The binder covers a patch of the sulfur carrier subunit of molybdopterin synthase from a Chloroflexota bacterium. Strands there present phenylalanine, isoleucine, alanines and an arginine, while the surrounding loops add another arginine, a tyrosine and a glycine-rich stretch near the C-terminus.

Target sequence: MSAMRATLQTKVRLFARLAELTGTRETAVEFAEGLTAGQAFALLAGRYPHLNDYEGSVMFAVNAEYVPPEYILQQDDELALIPPVSGGAGAL

The binder is a nanobody (VHH) of 123 residues, starting from this sequence: EVQLVESGGRLVRTGGSLRLSCAASGFTSSLEIMGWFRQAPGKEREVVAAIELDIGLPWHADFVKGRFTISRDNAKNTVYLQMNSLKPEDTAVYYCAAKEDDELGDNTDYDYWGQGTQVTVSS

Here is the predicted structure of the unmutated complex.
């Protein structure tokens, strides 16, 4: 390969218990084209192992719109990770 | 130290539209979520919608999806509830509420409440 592939980046906002477990409300993920929201969570769980407690239960939003875990991230997306709520039927 | 003031409640006909406003004042920088609740006569207060204030992520109760939309204007510390296709069952006092945690969809533990605004939907 004669040229470096472009690296895409998305900001990640962590809410509630996820921010507590990681010690930050914001981070970023760098990725090659084609990474999904669910895969970005898995990359972050590699950096912050306690996130694995929430595998399969986190909701995803991109630019303030809910997306499925299969959503393919774009350059400059803002990805939000929202943990399940403990007490309410108010979950989306 | 945080005050919430609702406005916009009035009498409207079935099928009509109405927009409620809630202005926050005081030490609003600690607020993470604002929302709307309602209470009809003889019923318990129930959550209608909420919005996370940093990124604008909304939440709506199932019984209002497609009819009501929560939104915000951070420059004015104000949230809105746009109410379309109103039904007599929507008749209630609507309360603005706010909280300092960022657990969207958790309908408990709101810290601050407004006085309420009456919405009446006639046939």
């Amino acid at each position: 390969m004669s040229a470096m592939r472009a690296t895409l980046q998305t900001k990640v906002r962590l809410f509630a218990r996820l921010a507590e477990l990681t010690g930050t409300r914001e981070t970023a993920v760098e990725f090659a084209e084609g990474l999904t929201a669910g895969q970005a969570f898995a990359l972050l769980a590699g950096r912050y192992p306690h996130l694995n407690d929430y595998e399969g239960s986190v909701m995803f939003a991109v630019n303030a719109e809910y997306v499925p875990p299969e959503y393919i991230l774009q350059q400059d997306d803002e990805l939000a990770l929202i943990p399940p709520v403990s007490g309410g039927a108010g979950a989306l | 130290e945080v005050q919430l003031v609702e406005s916009g409640g009035r009498l409207v006909r079935t099928g009509g539209s109405l927009r409620l406003s809630c202005a926050a004042s005081g030490f609003t920088s600690s607020l993470e979520i604002m929302g709307w609740f309602r209470q009809a006569p003889g019923k318990e207060r129930e959550v209608v919608a909420a919005i996370e204030l940093d990124i604008g992520l909304p939440w709506h109760a199932d019984f209002v999806k497609g009819r009501f939309t929560i939104s915000r204007d951070n420059a004015k510390n104000t949230v809105y509830l746009q109410m379309n296709s109103l039904k007599p069952e929507d008749t209630a006092v609507y309360y603005c509420a706010a909280k300092e945690d960022d657990e969207l969809g958790d309908n408990t533990d709101y810290d601050y409440w407004g006085q309420g605004t009456q919405v009446t939907v006639s046939s």

Numbering runs sequentially along each chain, with no antibody scheme. All structures here are computed, and effects on binding are judged from those models rather than measured.

In the starting model, the nanobody uses all three of its binding loops: E32 in CDR1; E52, D54, I55, L57, P58 and W59 in CDR2; and D102 and E103 in CDR3. Each round mutates the best design so far, called the parent, and is compared with it.

Round 1. Say we engineer G105K into the binder. Gain, loss, or no real change in predicted binding?

Prediction: A large loss. Binder G105, in CDR3, only grazes target V85, and with lysine there the nanobody has no reliable placement. A long, positive side chain may be a poor match for a site that already carries arginines, although the contacts do not establish this.

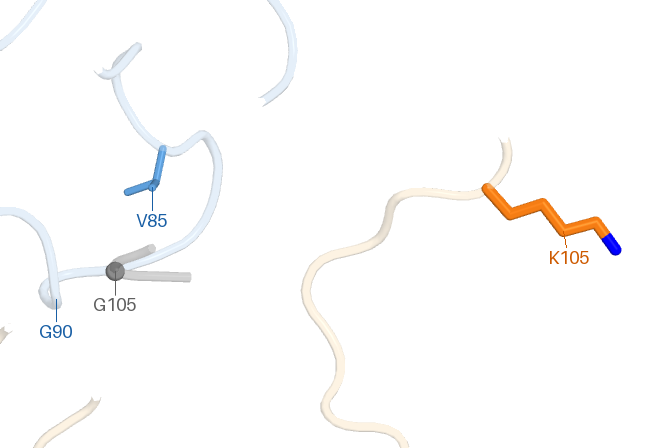
G105K laid onto the parent's pose near target V85 and G90, with the old residue gray, the new side chain orange and target residues blue. Dashes in these pictures mark polar contacts in a single prediction; some don't hold up in repeat predictions, and the text doesn't count them.

Round 2. Does G105V confer improved recognition of the target?

Prediction: No; recognition is about the same. The valine rests against target V85, which glycine hardly reaches. There seems to be room for a small branched side chain, but the added contact brings no clear benefit, and the parent stays.

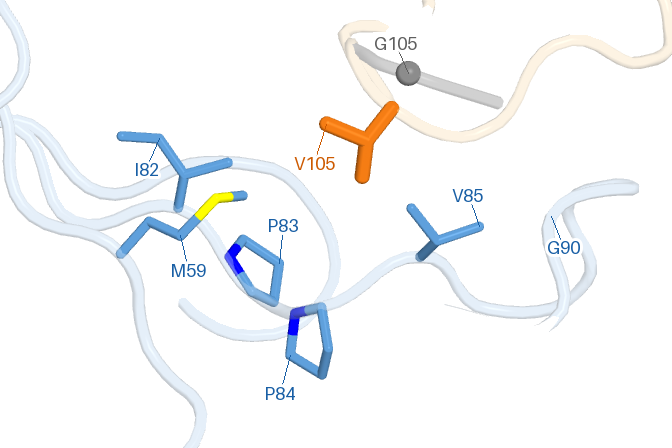
G105V with target M59, I82, P83, P84, V85 and G90.

Round 3. Does the D102Y variant show enhanced predicted affinity over the parent?

Prediction: No, diminished. Binder D102 forms salt bridges with target R13 and R25, lies against F15 and hydrogen bonds to the backbone of A16. The tyrosine variant cannot be placed with confidence, probably because a bulky neutral ring cannot stand in for a compact carboxylate beside arginines.

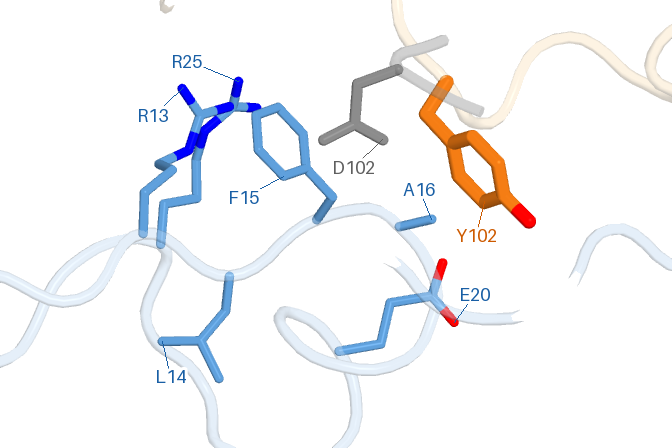
D102Y laid onto the parent's pose, with target R13, F15, A16 and R25.

Round 4. Does the E32Y/P58T variant gain or lose predicted affinity for the target?

Prediction: It loses a great deal. In the parent, binder E32 pairs with target R25, and the backbone of binder P58 hydrogen bonds to target Y66. The variant has no dependable binding mode. Losing the charge or freeing the backbone that proline restrains could each be responsible.

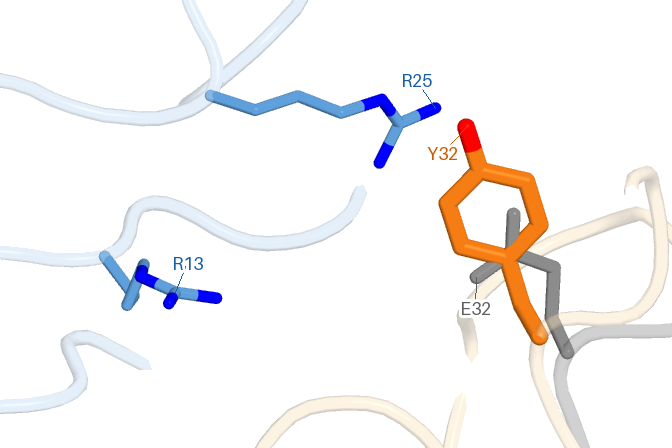
E32Y with target R13 and R25.

Round 5. Would you expect D54S/I55Q to loosen this binder's hold on the target?

Prediction: Yes, it loosens sharply. Binder D54 makes a salt bridge with target R13, and binder I55 leans on target F15. Serine removes the charge while glutamine puts a polar amide in place of a hydrocarbon. No convincing complex emerges, and the two effects cannot be separated.

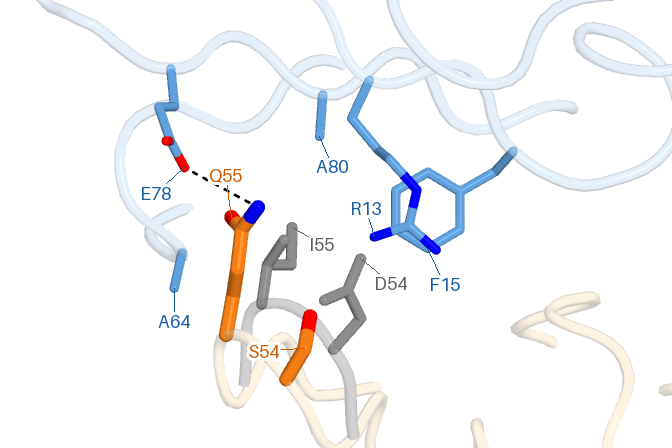
D54S/I55Q with target R13, F15, A64, E78 and A80.

Round 6. Would G105I/D106M likely compromise the binder's modelled hold on the target?

Prediction: Yes, and severely. Both CDR3 residues only brush target V85 in the parent, yet with larger hydrophobic side chains the nanobody's position becomes uncertain. Such faint contacts do not explain so large a loss.

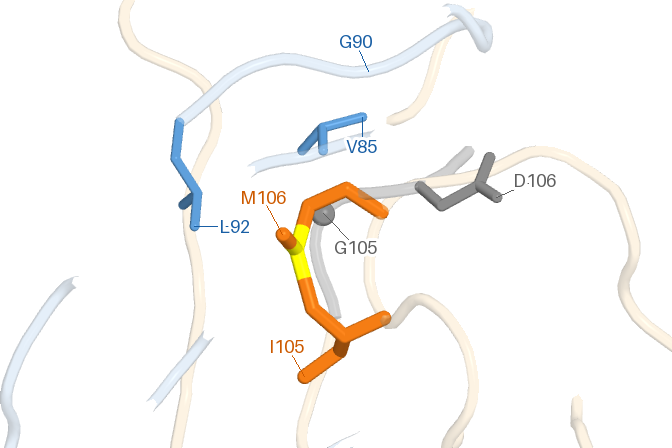
G105I/D106M with target V85, G90 and L92.

Round 7. Say we build D54W/G105Q into the binder. Gain, loss, or no real change in predicted binding?

Prediction: Loss. Tryptophan cannot make the salt bridge from binder D54 to target R13, and glutamine adds length where binder G105 scarcely meets target V85. The variant's placement is unreliable. The missing charge is a plausible cause, but neither mutation is tested alone.

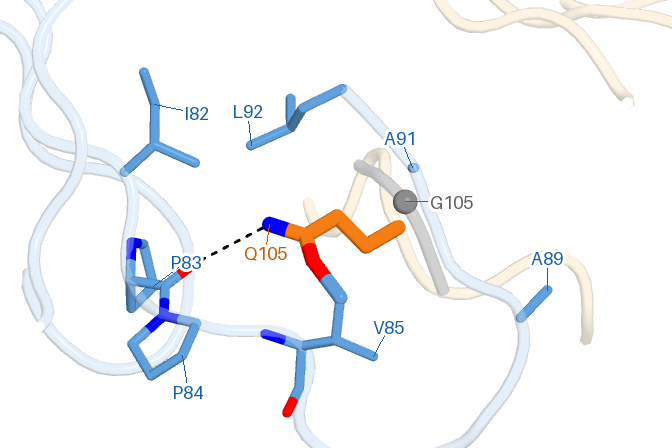
G105Q with target residues including I82, P83, P84 and V85.

Round 8. Does E32D/L57F confer improved recognition of the target?

Prediction: No, recognition worsens greatly. Binder E32 reaches target R25, while binder L57 nestles among target A64, Y66 and I82. The variant settles into no clear pose. Aspartate may be too short, or phenylalanine too broad; keeping a residue's chemical class does not guarantee its fit.

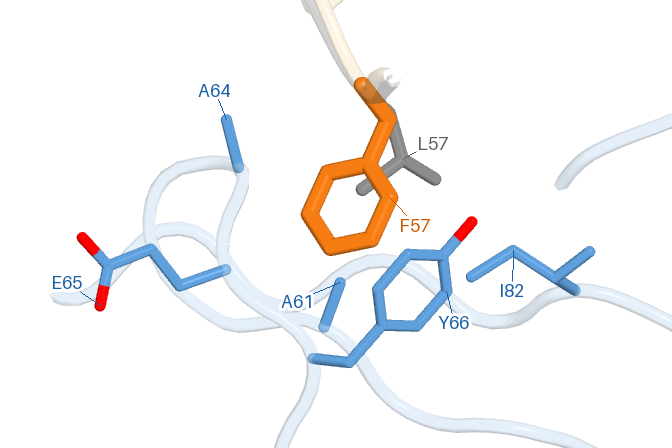
L57F laid onto the parent's pose, with target A61, A64, E65, Y66 and I82.

Round 9. Does the D54W/D102Y variant show enhanced predicted affinity over the parent?

Prediction: No, greatly diminished. Both binder aspartates pair with target R13, and binder D102 also with target R25. With aromatic rings in their place, no trustworthy pose is found. The loss exceeds that of D102Y alone, suggesting that D54W adds a cost of its own.

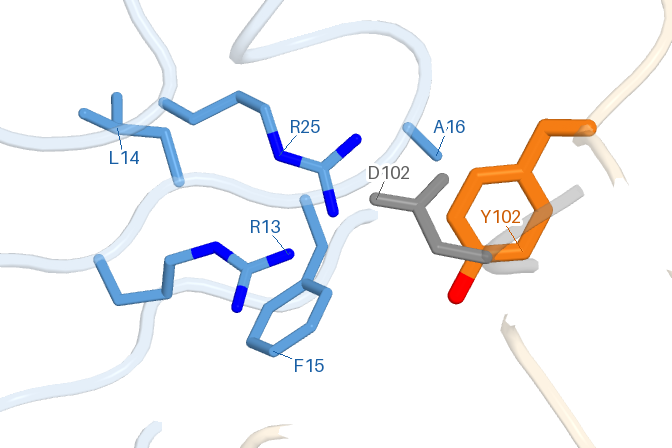
D102Y laid onto the parent's pose, with target R13, L14, F15, A16 and R25.

Round 10. Does the E52Y variant gain or lose predicted affinity for the target?

Prediction: It gains a great deal. Binder E52 forms a salt bridge with target R13 and touches F15. Tyrosine gives up that bridge and lies against both F15 and I82 of the target. The pose shifts, bringing binder L57 against target E65 and binder L104 against target V85. An aromatic ring probably suits this hydrophobic strand surface better than a carboxylate, especially as binder D54 still pairs with target R13. E52Y is carried forward in the new parent.

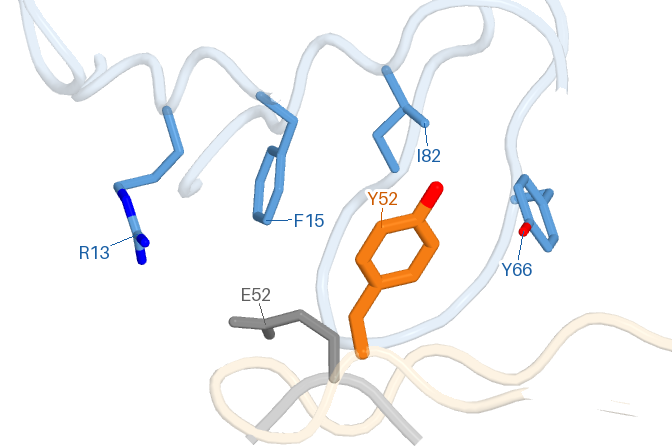
E52Y with target R13, F15, Y66 and I82.

Round 11. Would you expect L57P to loosen this binder's hold on the target?

Prediction: Yes, it loosens markedly. Binder L57 now sits among target A61, A64, E65, Y66 and I82, whereas the proline variant has no well-defined placement. Proline lacks leucine's reach and constrains the backbone, so it may both vacate this patch and distort CDR2.

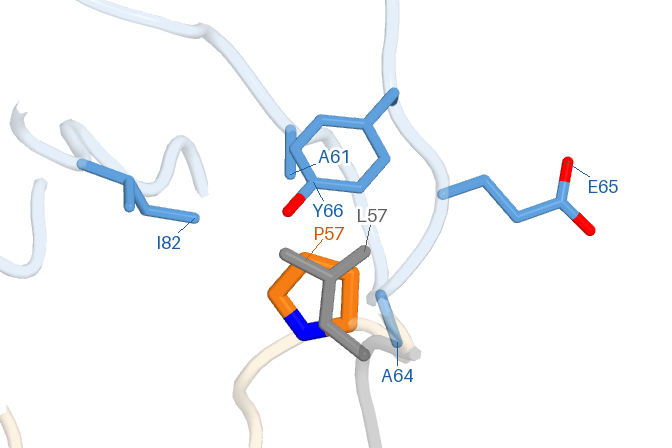
L57P with target A61, A64, E65, Y66 and I82.

Round 12. Would E32V/D102N likely compromise the binder's modelled hold on the target?

Prediction: Yes, badly. Binder E32 and D102 both form salt bridges with target R25, and the aspartate also contacts target F15 and the backbone of A16. The variant cannot be positioned reliably. Asparagine roughly preserves aspartate's shape, but neither new residue is charged, so leaving target R25 without these partners is a likely cause.

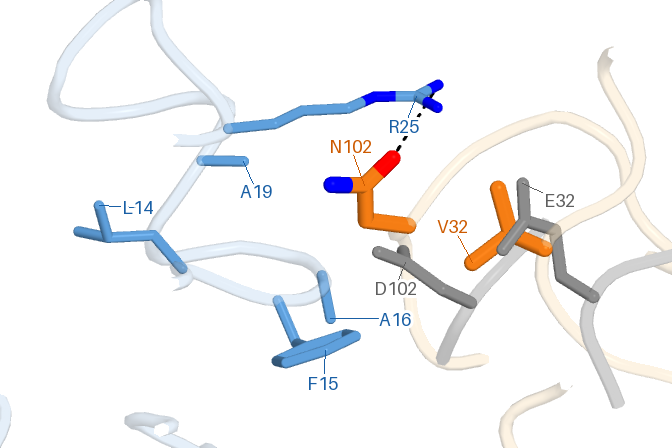
E32V/D102N with target L14, F15, A16, A19 and R25.

Round 13. Say we engineer G105T/D106T into the binder. Gain, loss, or no real change in predicted binding?

Prediction: Gain. In the parent, both positions just skim target S86. Binder T105 still does, but binder T106 makes a backbone-to-backbone hydrogen bond with target S86 and also bonds to that backbone through its side chain. Threonine favors extended conformations, which may help CDR3 line up with the target's tail. The new bonds are at binder position 106, though neither mutation is isolated, and both are carried forward.

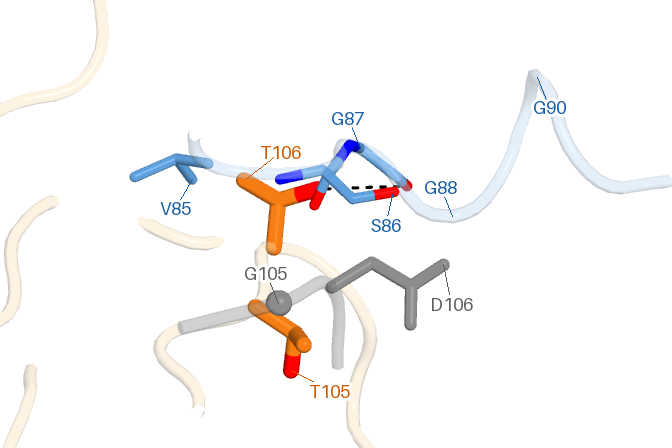
G105T/D106T with target V85, S86, G87, G88 and G90.

Round 14. Does I55T/E103N confer improved recognition of the target?

Prediction: No, recognition is much worse. Binder I55 covers target F15 and binder E103 rests on target A16, while the variant yields no credible pose. As in round 5, a more polar residue at binder position 55 accompanies a large loss, but again a second mutation may share the blame.

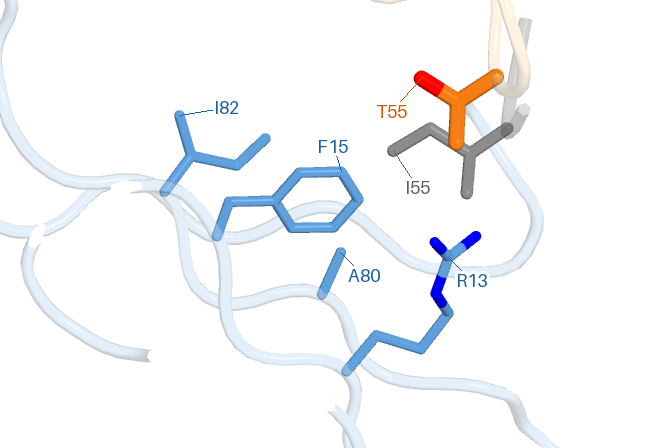
I55T with target R13, F15, A80 and I82.

Round 15. Does the D54E/P58F variant show enhanced predicted affinity over the parent?

Prediction: No, strongly diminished. Binder E54 keeps the salt bridge with target R13. Binder P58 is by now only lightly in touch with target A64 and Y66, and phenylalanine trades that for a glancing contact with target L92. The pose shifts, and binder T106 loses its backbone pairing with target S86. Changes in CDR2 thus appear able to upset CDR3 contacts even when the local salt bridge survives.

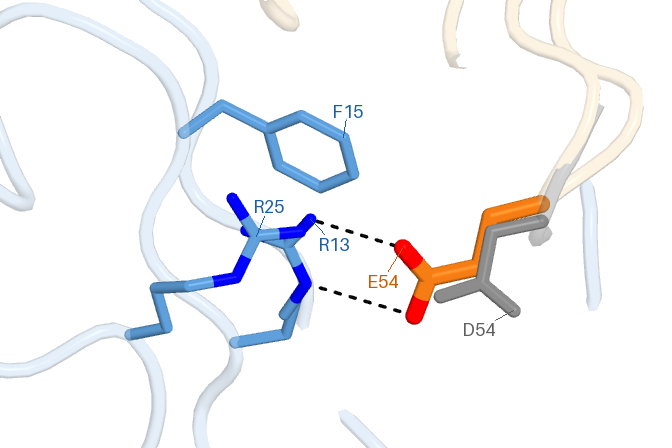
D54E with target R13, F15 and R25.

Round 16. Does the T106E variant gain or lose predicted affinity for the target?

Prediction: Neither; it is essentially unchanged. Glutamate keeps the backbone pairing with target S86, loses threonine's additional hydrogen bond and lies against target V85 and G88. The new packing may offset the lost bond, or the backbone pairing may matter most. The parent retains T106.

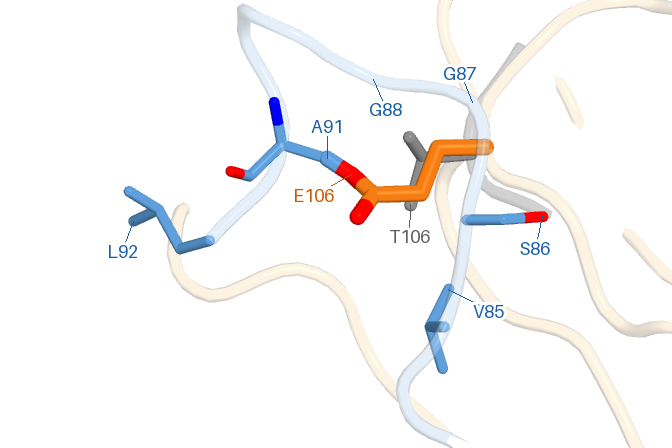
T106E with target residues including V85, S86, G87 and G88.

Round 17. Would you expect D102V/T106L to loosen this binder's hold on the target?

Prediction: Yes, it loosens greatly. The nanobody adopts a different pose. Binder V102 offers only a backbone hydrogen bond to target R25, replacing aspartate's salt bridge and its contacts with target F15 and A16. Binder L106 loses the bonds to target S86 and finds no consistent partner. Either hydrophobic replacement could be unseating CDR3.

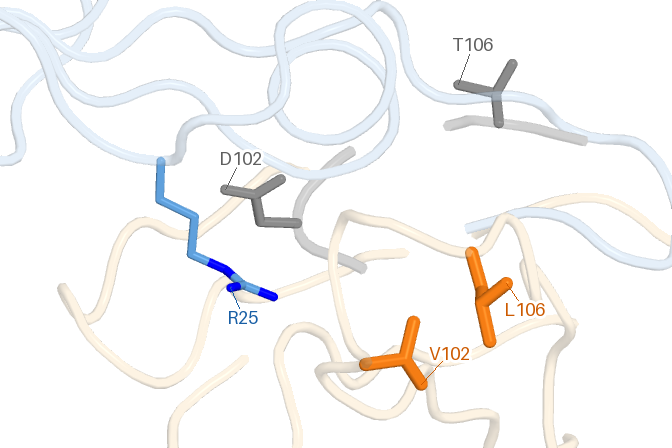
D102V/T106L with target R25, the parent laid onto the variant's pose.

Round 18. Would L57M likely compromise the binder's modelled hold on the target?

Prediction: Yes, severely. Methionine touches the same target residues as the parent's leucine, namely A61, A64, E65 and Y66, so the contacts do not explain the drop. Perhaps branched leucine fits this surface more snugly than a flexible, unbranched chain.

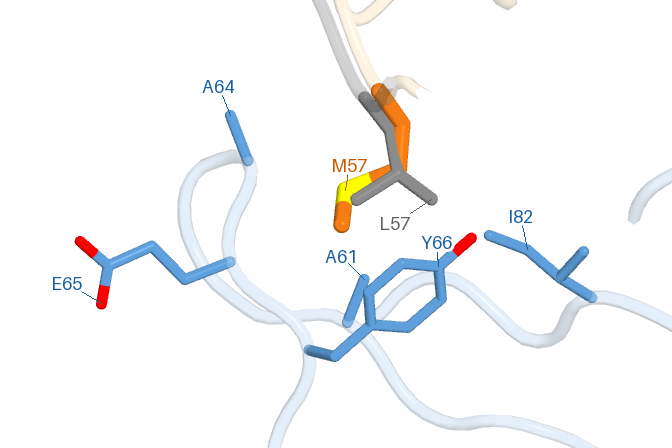
L57M with target A61, A64, E65, Y66 and I82.

Round 19. Say we build I55E/L104V into the binder. Gain, loss, or no real change in predicted binding?

Prediction: A large loss. Binder I55 and L104 make hydrophobic contacts with target F15 and V85, respectively, and the variant's binding mode is unresolved. A charge beside the phenyl ring, a shorter reach toward the valine, or both could account for it.

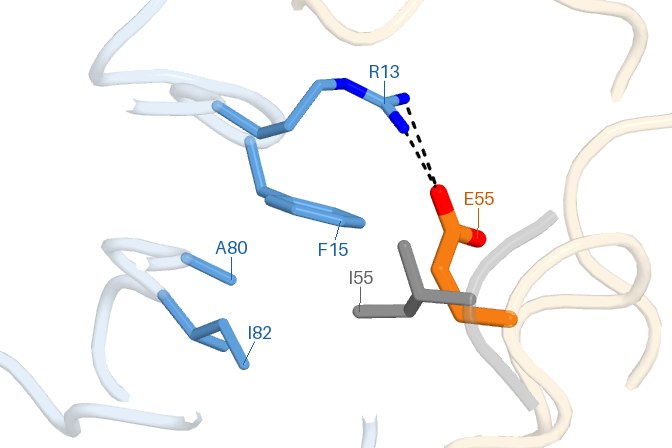
I55E with target R13, F15, A80 and I82.

The best design overall is the one from round 13, which carries E52Y/G105T/D106T. It is predicted to bind far better than the starting nanobody, and its interface is modelled with confidence.

Final sequence: EVQLVESGGRLVRTGGSLRLSCAASGFTSSLEIMGWFRQAPGKEREVVAAIYLDIGLPWHADFVKGRFTISRDNAKNTVYLQMNSLKPEDTAVYYCAAKEDDELTTNTDYDYWGQGTQVTVSS

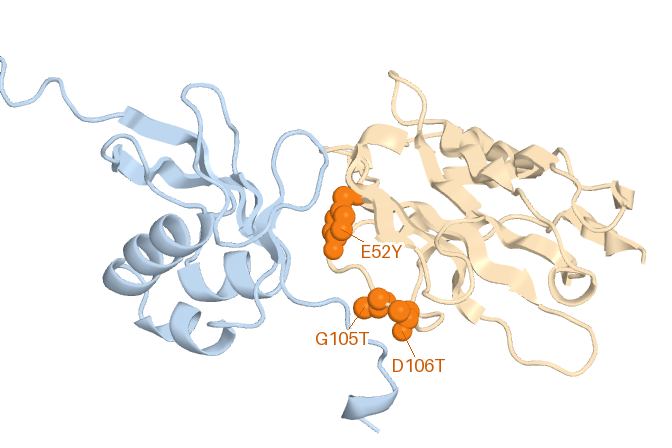
The whole final complex, target pale blue and binder pale orange, with the side chains of E52Y/G105T/D106T as orange spheres.

For this target, the predictions favor hydrophobic cover over the strands, with acidic partners for the nearby arginines. Target F15 and I82 suit an aromatic residue at binder position 52, where tyrosine gives the only gain traced to a single mutation. Binder I55 adds to the cover on target F15, and binder position 57 favors leucine against target A61, A64, E65 and Y66. In the final model, binder W59 and L104 both lie against target V85.

The favored acids are binder D54, facing target R13, and binder E32 and D102, facing target R25. Binder D102 also bonds to the backbone of target A16, a residue that binder E103 rests on. The case for D102 is the most direct, since the others change only in double mutants. Along the target's tail, the models favor threonines at binder positions 105 and 106, with the latter's backbone paired to target S86; glutamate at 106 does about as well.

The predictions argue against lysine at binder position 105, tyrosine at 102, and proline or even methionine at 57. Less directly, they discourage removing the remaining salt bridges, making binder position 55 polar, or placing a large hydrophobic residue at 106. Finally, they favor weighing each contact in its setting: added packing at binder position 105 changes little, while trading a salt bridge for aromatic packing at 52 helps greatly.